User: The target is a putative L-fucose mutarotase from Mobilicoccus: MLRHIPSVLSPDLVKALMEMGEGDEIVLGEAGLPAHSVHPQVLRADGVEIVDLLAAVLELMPLDMTSDEQVILLGDDDGNPPPSWERYEPLFAGDVEVAALPRAGFYENMVGAAVVVVTGTRERGSSIVLRKGALD

The starting antibody Fv, numbered sequentially along each chain (H: heavy, L: light, target unprefixed), is: VH: QVQLQQSGDDLVKPGASVKLSCKASGYTFTSRHMDWIKQRPGQGLEWIGRINPYNGETYYNEIFKGKATLTVDISSSTAYIQLSSLSSEDSAVYFCARFELFNKRLDYWGQGTSVTVSS VL: DIQMTQSPASLSASVGETVTITCRTSGDIGSNLAWYQQKQGKSPQLLVYNAKNLADGVPSRFSGSGSVTQYTLKISSLQPEDFGNYYCQHDKRALLTFGGGTKVEIK

Here is the predicted structure of the unmutated complex.
């Protein structure tokens, strides 16, 4: 354990966050996410909820405020945000830009992520993408 | 249902400060941002700023920096705006409104509080 | 900063008429625009978000359209309860702006 590192973050996840470059994306995925079939770097956070992992990641990882959106949600076919967004919204700064992709587009975007984390969250549509920014 | 109940109207002297309240009910207070909006008599809407009740983070319209201070009390589900160094230009109705970050909208509004600065 | 110009500043119409309110923006804001109605002495109420999506409980005679820099709120078959002020709104990166407003009056 290290000072200031949230204990919910595994050593492998902390390493992945440090290795991500500016503009790289991390996916925090629901338990049923087909991560292993579409991405070569999958980390497991079984027994951890996305909302808790998200809060911990946001303590360490800056968001890319130079991009059009910093956050991508797994939305419905009409592009509406999932119910889980109500729990995530307060974790974000009020100047963050958020988009939603339908499931097919979300999975297509995931192929280009730096890392995919599969969590214990069973709620469908709870998966979220964050885009890493520069440190100040 | 979602309600934003604002404090009663206020008559204040020039140079004083006033603190207005907005009590939220019908939703989890920390789950949404809260905005404040000014409307002078016969004028349009002017955005003052935003606070995230979850962590107290604030954003201000540049023209209100130094004039307005936004705070929250999570235990009472209440947002506050403090207006300092009041002048006649500060005589207005002040609204609180709940801000939704994904769709960039003010979906629920308080009834407004009228502040009158008397010379 | 995005500047918002509403037109007309006021209009007069009879019940049953169709009226159109326009909001022009100084830069491309995509679909990121909302419309509000404020009746005399009341707080504003959300009508439209995302340029064209009706808020819950808003009658279908209201419709929003537009993209990029020009947006339109249309009120078909104007009713007595529709008189009041209308505002467009944009937010990006925690900078929220309103249009100057449009007053809709009974002829």
């Amino acid at each position: 354990m290290l000072r200031h590192i949230p204990s919910v973050l595994s050593p492998d996840l902390v390493k992945a966050l440090m290795e991500m470059g500016e503009g790289d994306e991390i996916v925090l995925g629901e338990a049923g996410l087909p991560a292993h079939s579409v991405h070569p770097q999958v980390l497991r956070a079984d027994g951890v909820e996305i909302v808790d992992l998200l809060a911990a990641v946001l303590e360490l990882m800056p968001l890319d405020m130079t991009s059009d959106e910093q956050v991508i949600l797994l939305g419905d076919d009409d592009g509406n945000p999932p119910p889980s967004w109500e729990r995530y919204e307060p974790l974000f700064a009020g100047d963050v830009e958020v988009a939603a992709l339908p499931r097919a587009g979300f999975y297509e975007n995931m192929v280009g992520a730096a890392v995919v984390v599969v969590t214990g969250t069973r709620e469908r549509g709870s998966s979220i993408v964050l885009r890493k920014g520069a440190l100040d | 249902q979602v309600q934003l109940q604002q404090s009663g109207d206020d008559l204040v002297k020039p140079g004083a400060s006033v603190k207005l309240s907005c009590k939220a009910s019908g939703y989890t207070f920390t789950s949404r941002h809260m905005d404040w909006i000014k409307q002078r008599p016969g004028q349009g809407l002017e955005w003052i700023g935003r606070i995230n009740p979850y962590n107290g983070e604030t954003y201000y319209n540049e023209i209100f920096k130094g004039k307005a201070t936004l705070t929250v009390d999570i235990s009472s589900s209440t947002a506050y705006i403090q207006l300092s160094s009041l002048s006649s230009e500060d005589s207005a109705v002040y609204f609180c409104a709940r801000f939704e970050l994904f769709n960039k909208r003010l979906d629920y509004w308080g009834q407004g509080t009228s502040v009158t600065v008397s010379s | 900063d995005i500047q918002m110009t509403q037109s007309p500043a006021s209009l007069s119409a009879s019940v049953g008429e169709t009226v159109t309110i326009t909001c022009r923006t100084s830069g491309d804001i995509g679909s990121n625009l909302a419309w509000y109605q404020q009746k005399q002495g009341k707080s504003p109420q959300l009508l439209v978000y995302n340029a064209k999506n009706l808020a819950d409980g808003v009658p279908s005679r209201f419709s929003g359209s537009g993209s990029v820099t020009q947006y339109t709120l249309k009120i078909s078959s104007l009713q007595p309860e529709d008189f009041g002020n209308y505002y467009c709104q944009h937010d990006k990166r925690a900078l929220l702006t309103f249009g100057g407003g449009t007053k809709v009056e009974i002829k």

Model: All structures and binding outcomes here are predictions, with no measured affinities behind them.

User: What do H:L101D and L:A94V do?

Model: They bring a large predicted loss. In CDR-H3, leucine touches W85, E89, G94 and V98. Aspartate keeps only E89, placing like charges together, which probably outweighs valine's added contact with G94.

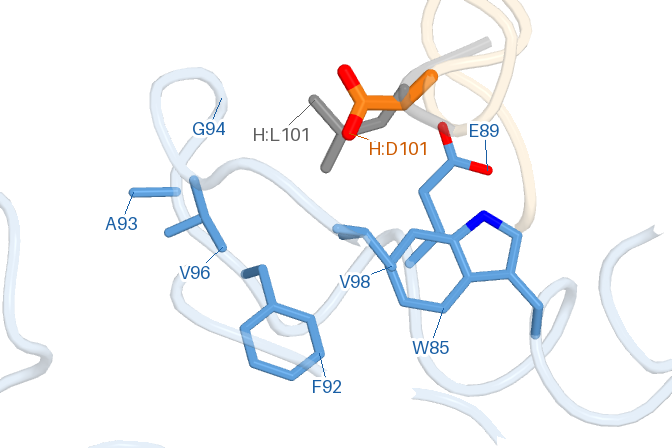
H:L101D near W85, E89 and V98, with the old side chain gray, the new one orange and target residues blue. Here and below, any dashes link polar atoms that lie close in one sampled model; some don't hold up in repeat predictions, and the text doesn't count them.

User: And H:Y59N, H:L101Y and H:F102M?

Model: These are predicted to be severely damaging. Tyrosine at H:101 adds hydrogen bonds to the A93 and V96 backbones, but methionine loses phenylalanine's contacts with A99 and A100. In CDR-H2, asparagine gives up the hydrogen bond to G94. The blame cannot be divided.

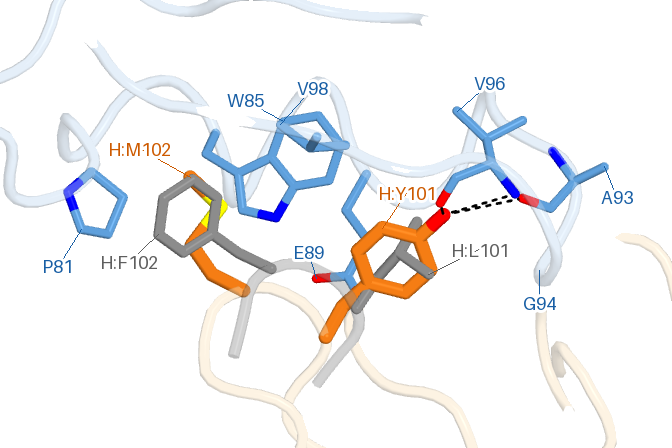
H:L101Y and H:F102M near W85, E89 and V98.

User: How about H:Y54W with L:A94P?

Model: The pair is predicted to be tolerated, without displacing the starting design. Tryptophan covers P90 and L91 as tyrosine does, suggesting room for a larger ring. Proline in CDR-L3 leaves D95, but neighboring L:L95 takes up that contact.

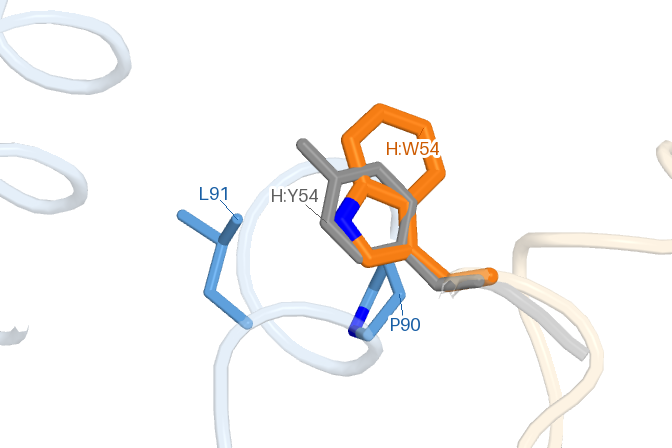
H:Y54W beside P90 and L91.

User: What about H:R50Y, H:Y54I and H:F99H?

Model: That round is a predicted loss. Tyrosine preserves arginine's hydrogen bond to the G94 backbone, but H:H33 and H:Y59 lose hold of G94. Isoleucine touches P90 without reaching L91, while H:99 only grazes E89 either way. Thinner coverage of this stretch may be the cost.

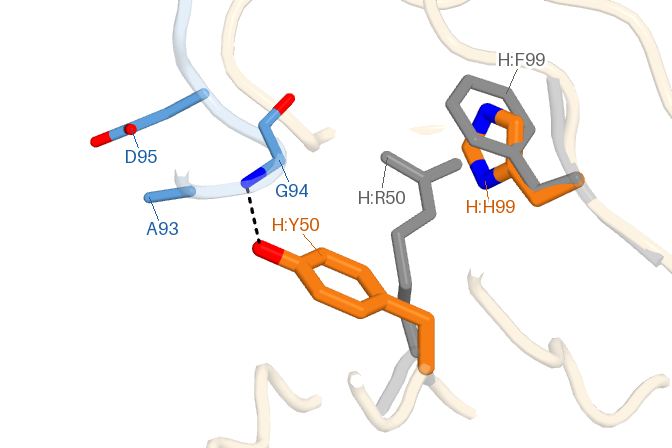
H:R50Y and H:F99H with A93, G94 and D95.

User: What happens with H:F102I and L:R93N?

Model: They are predicted to be damaging. Phenylalanine spans a hydrophobic patch of L73, P81, W85, V98, A99 and A100, whereas the smaller isoleucine misses L73 and both alanines. Asparagine trades arginine's hydrogen bonds to the M65 and S67 backbones for one to D95. Either shortening could matter.

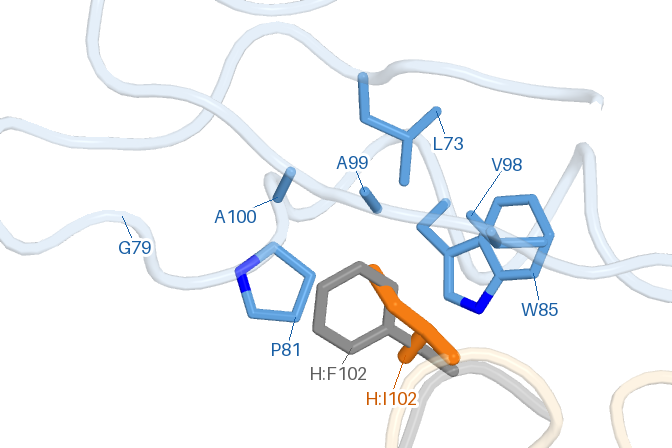
H:F102I among L73, P81, W85 and V98.

User: And H:F99P with H:F102Y?

Model: The predicted loss is large, and the complex is too uncertain for contacts to explain it. Proline might distort CDR-H3, or tyrosine's hydroxyl might suit the hydrophobic patch poorly.

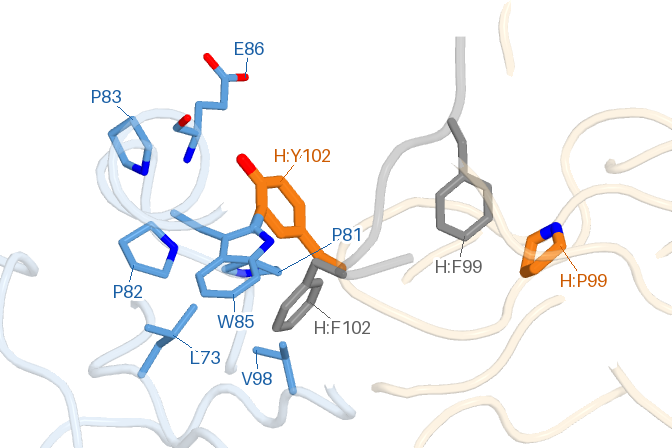
H:F102Y and H:F99P with L73, P81 and W85.

User: What comes of H:H33F and L:K92R?

Model: The pair is predicted to be advantageous and becomes the current lead. In CDR-H1, phenylalanine keeps histidine's G94 contact and adds E89. Arginine lies against E97, which lysine only brushes. Both plausibly fill out the interface, although H:L101 slips off G94.

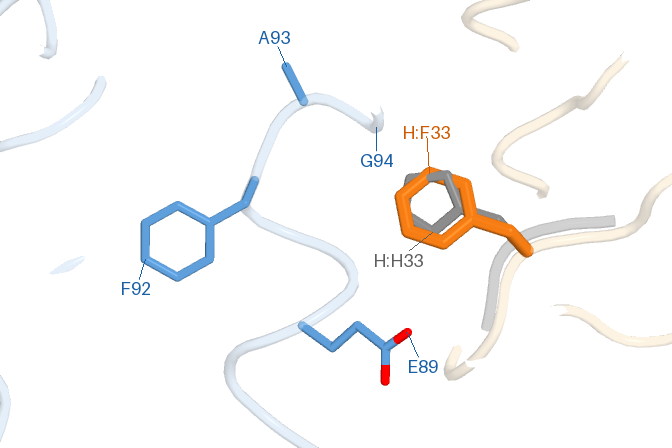
H:H33F near E89, A93 and G94.

User: How do H:Y59W and L:R93K fare?

Model: They are predicted to be tolerated, and the current lead stays. Tryptophan exchanges tyrosine's G94 hydrogen bond for wider contact across A93, G94 and D95, while H:R50 bonds to G94. Lysine retains arginine's hydrogen bonds to M65 and S67, so a long, positive side chain seems sufficient.

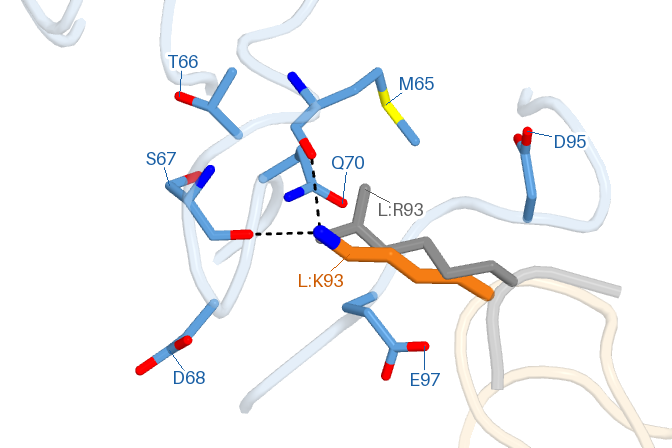
L:R93K with M65, S67 and E97.

User: What about H:L101I and H:K104L?

Model: A large loss is predicted, with no reliable binding arrangement to inspect. Leucine cannot make lysine's salt bridge to E97, and isoleucine's branching near the backbone may fit poorly against W85 and E89. These explanations remain conjecture.

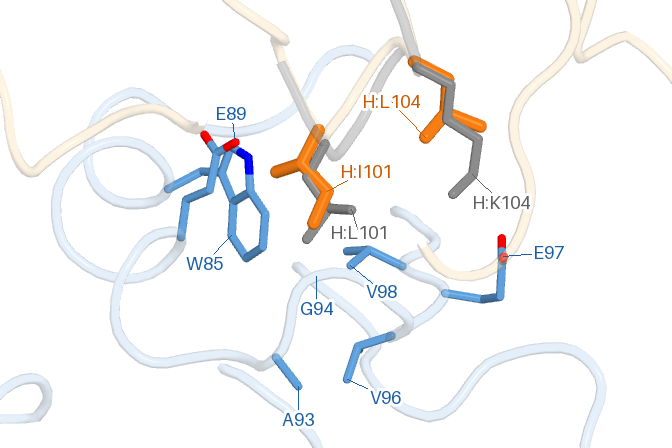
H:L101I and H:K104L laid onto the current lead's pose, near W85, E89 and E97.

User: And H:N103F with L:A94R?

Model: This is a predicted gain, and both mutations join the current lead. Asparagine has no stable target contact, whereas phenylalanine meets P81, a natural partner for an aromatic ring. Arginine keeps alanine's contact with D95 and adds a salt bridge. Either or both could be responsible.

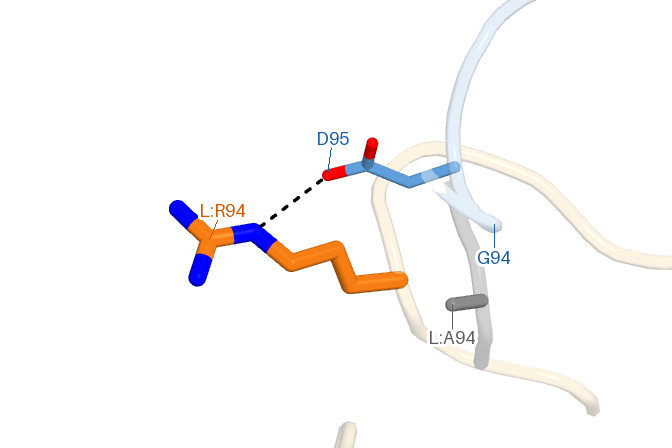
L:A94R beside G94 and D95.

User: What do H:F33L, H:Y54F and H:E100D do?

Model: Together they are predicted to be damaging. Leucine only skims G94, where the ring covers E89, A93 and G94. Aspartate loses glutamate's hydrogen bond to W85 yet stays near the negative E89. Phenylalanine at H:54 still touches P90 and L91, making it the least likely cause.

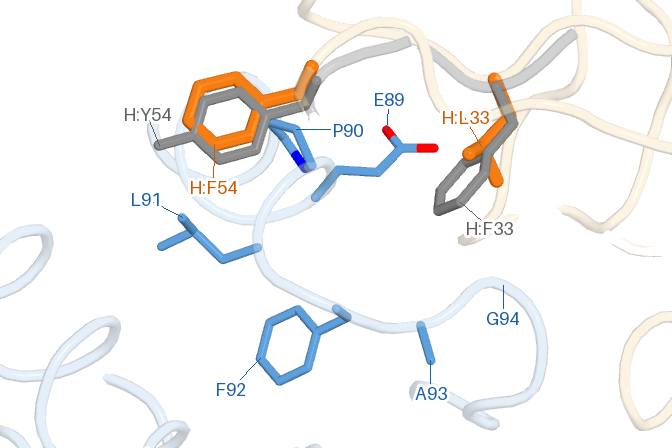
H:Y54F and H:F33L with E89, P90, L91 and G94.

User: Suppose H:F33L and H:Y54F come with H:L101P instead?

Model: The predicted loss is then large, and the binder's placement is uncertain. Proline lacks a backbone NH and constrains the loop, so it may disrupt leucine's backbone hydrogen bond to E89 as well as its packing.

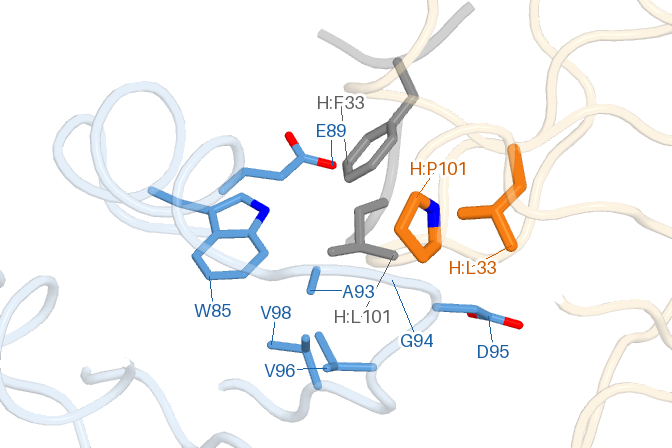
H:L101P and H:F33L near W85, E89 and G94.

User: How about H:R32K, L:S31T and L:N32K?

Model: They give a predicted gain, and all are carried into the current lead. H:K32 preserves arginine's salt bridge to E89 and also rests against that residue. In CDR-L1, L:K32 reaches the V98 backbone with a hydrogen bond that asparagine lacks, while L:31 makes no lasting contact either way. The lysines are the likelier contributors, and the H:E100 bond to W85, lost here, appears dispensable.

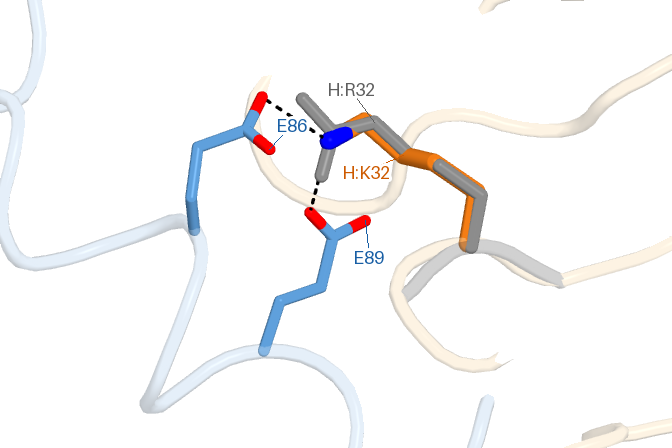
H:R32K near E86 and E89.

User: And H:Y54H with L:R94M?

Model: The outcome is a predicted loss. Histidine keeps P90 but lets go of L91. Methionine touches G94 and D95 but cannot form arginine's salt bridge, suggesting that charge is useful there.

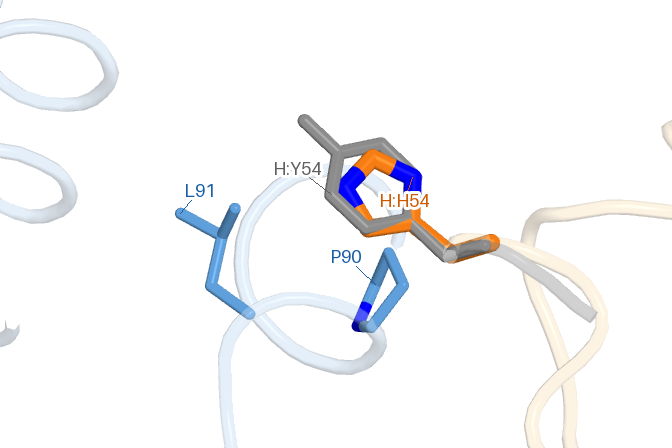
H:Y54H beside P90 and L91.

User: What happens with H:Y54L and H:L101Y?

Model: They are predicted to be strongly damaging. Leucine at H:54 misses L91. Tyrosine at H:101 again bonds to the A93 and V96 backbones, but H:F33 loses A93 and G94, and H:R50 loses its G94 bond. The larger ring may crowd its neighbors.

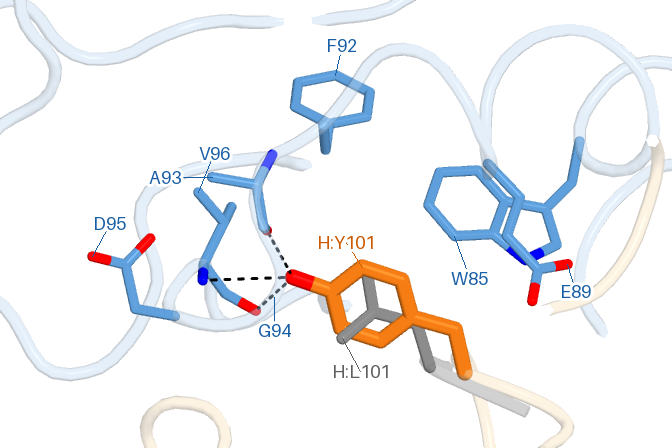
H:L101Y among W85, E89, A93 and V96.

User: What about H:E57L and H:L101S?

Model: Predicted binding suffers a large loss. H:57 has no persistent target contact before or after. Serine adds a hydrogen bond to E89 but abandons leucine's contacts with W85 and G94, so lost nonpolar packing is the likelier cause.

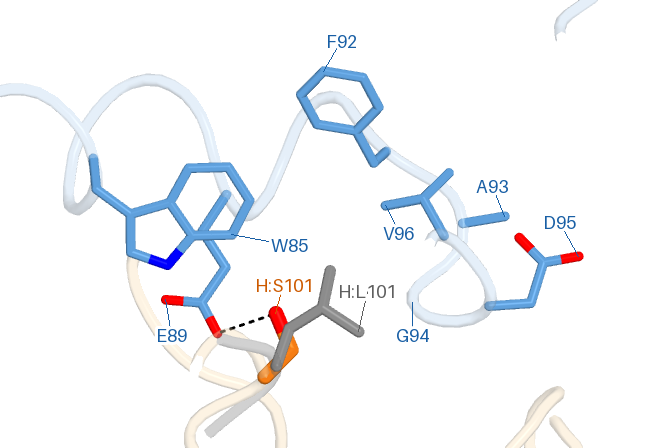
H:L101S near W85, E89 and G94.

User: Which design is best overall?

Model: The current lead, carrying H:R32K, H:H33F, H:N103F, L:S31T, L:N32K, L:K92R and L:A94R. It shows a large predicted gain over the start, with a confidently modelled interface: VH: QVQLQQSGDDLVKPGASVKLSCKASGYTFTSKFMDWIKQRPGQGLEWIGRINPYNGETYYNEIFKGKATLTVDISSSTAYIQLSSLSSEDSAVYFCARFELFFKRLDYWGQGTSVTVSS VL: DIQMTQSPASLSASVGETVTITCRTSGDIGTKLAWYQQKQGKSPQLLVYNAKNLADGVPSRFSGSGSVTQYTLKISSLQPEDFGNYYCQHDRRRLLTFGGGTKVEIK

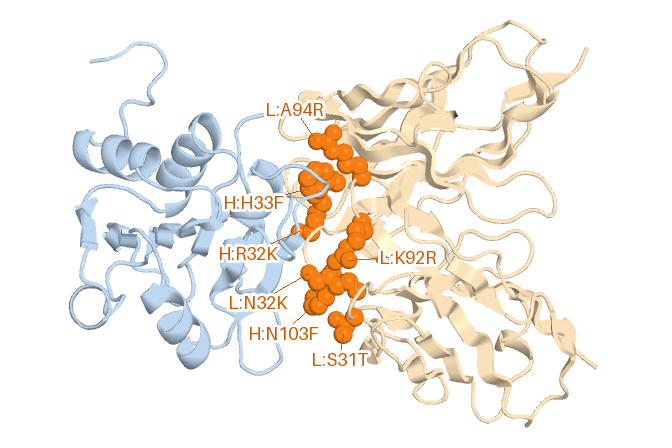
The whole final complex, with the target pale blue, the binder pale orange and side chains differing from the start as orange spheres.

User: What does this target want from a binder?

Model: The predictions favor a hydrophobic CDR-H3 center: leucine at H:101 against W85 and E89, phenylalanine at H:102 across the patch from L73 to A100, and another at H:103 against P81. Every round replacing H:L101 or H:F102 is a predicted loss, though always with other mutations present.

Around that center, they favor aromatic rings at H:33 and H:59 over A93 and G94, and tyrosine or tryptophan at H:54 over P90 and L91. The target's acidic residues suit positive partners: H:K32 for E89, H:K104 for E97 and L:R94 for D95. H:R50, H:N52 and L:K32 supply hydrogen bonds to its backbone.

They argue against shrinking the hydrophobic contacts, removing those salt bridges, putting proline at H:99 or H:101, or trading the leucine at H:101 for a negative charge or extra hydrogen bonds.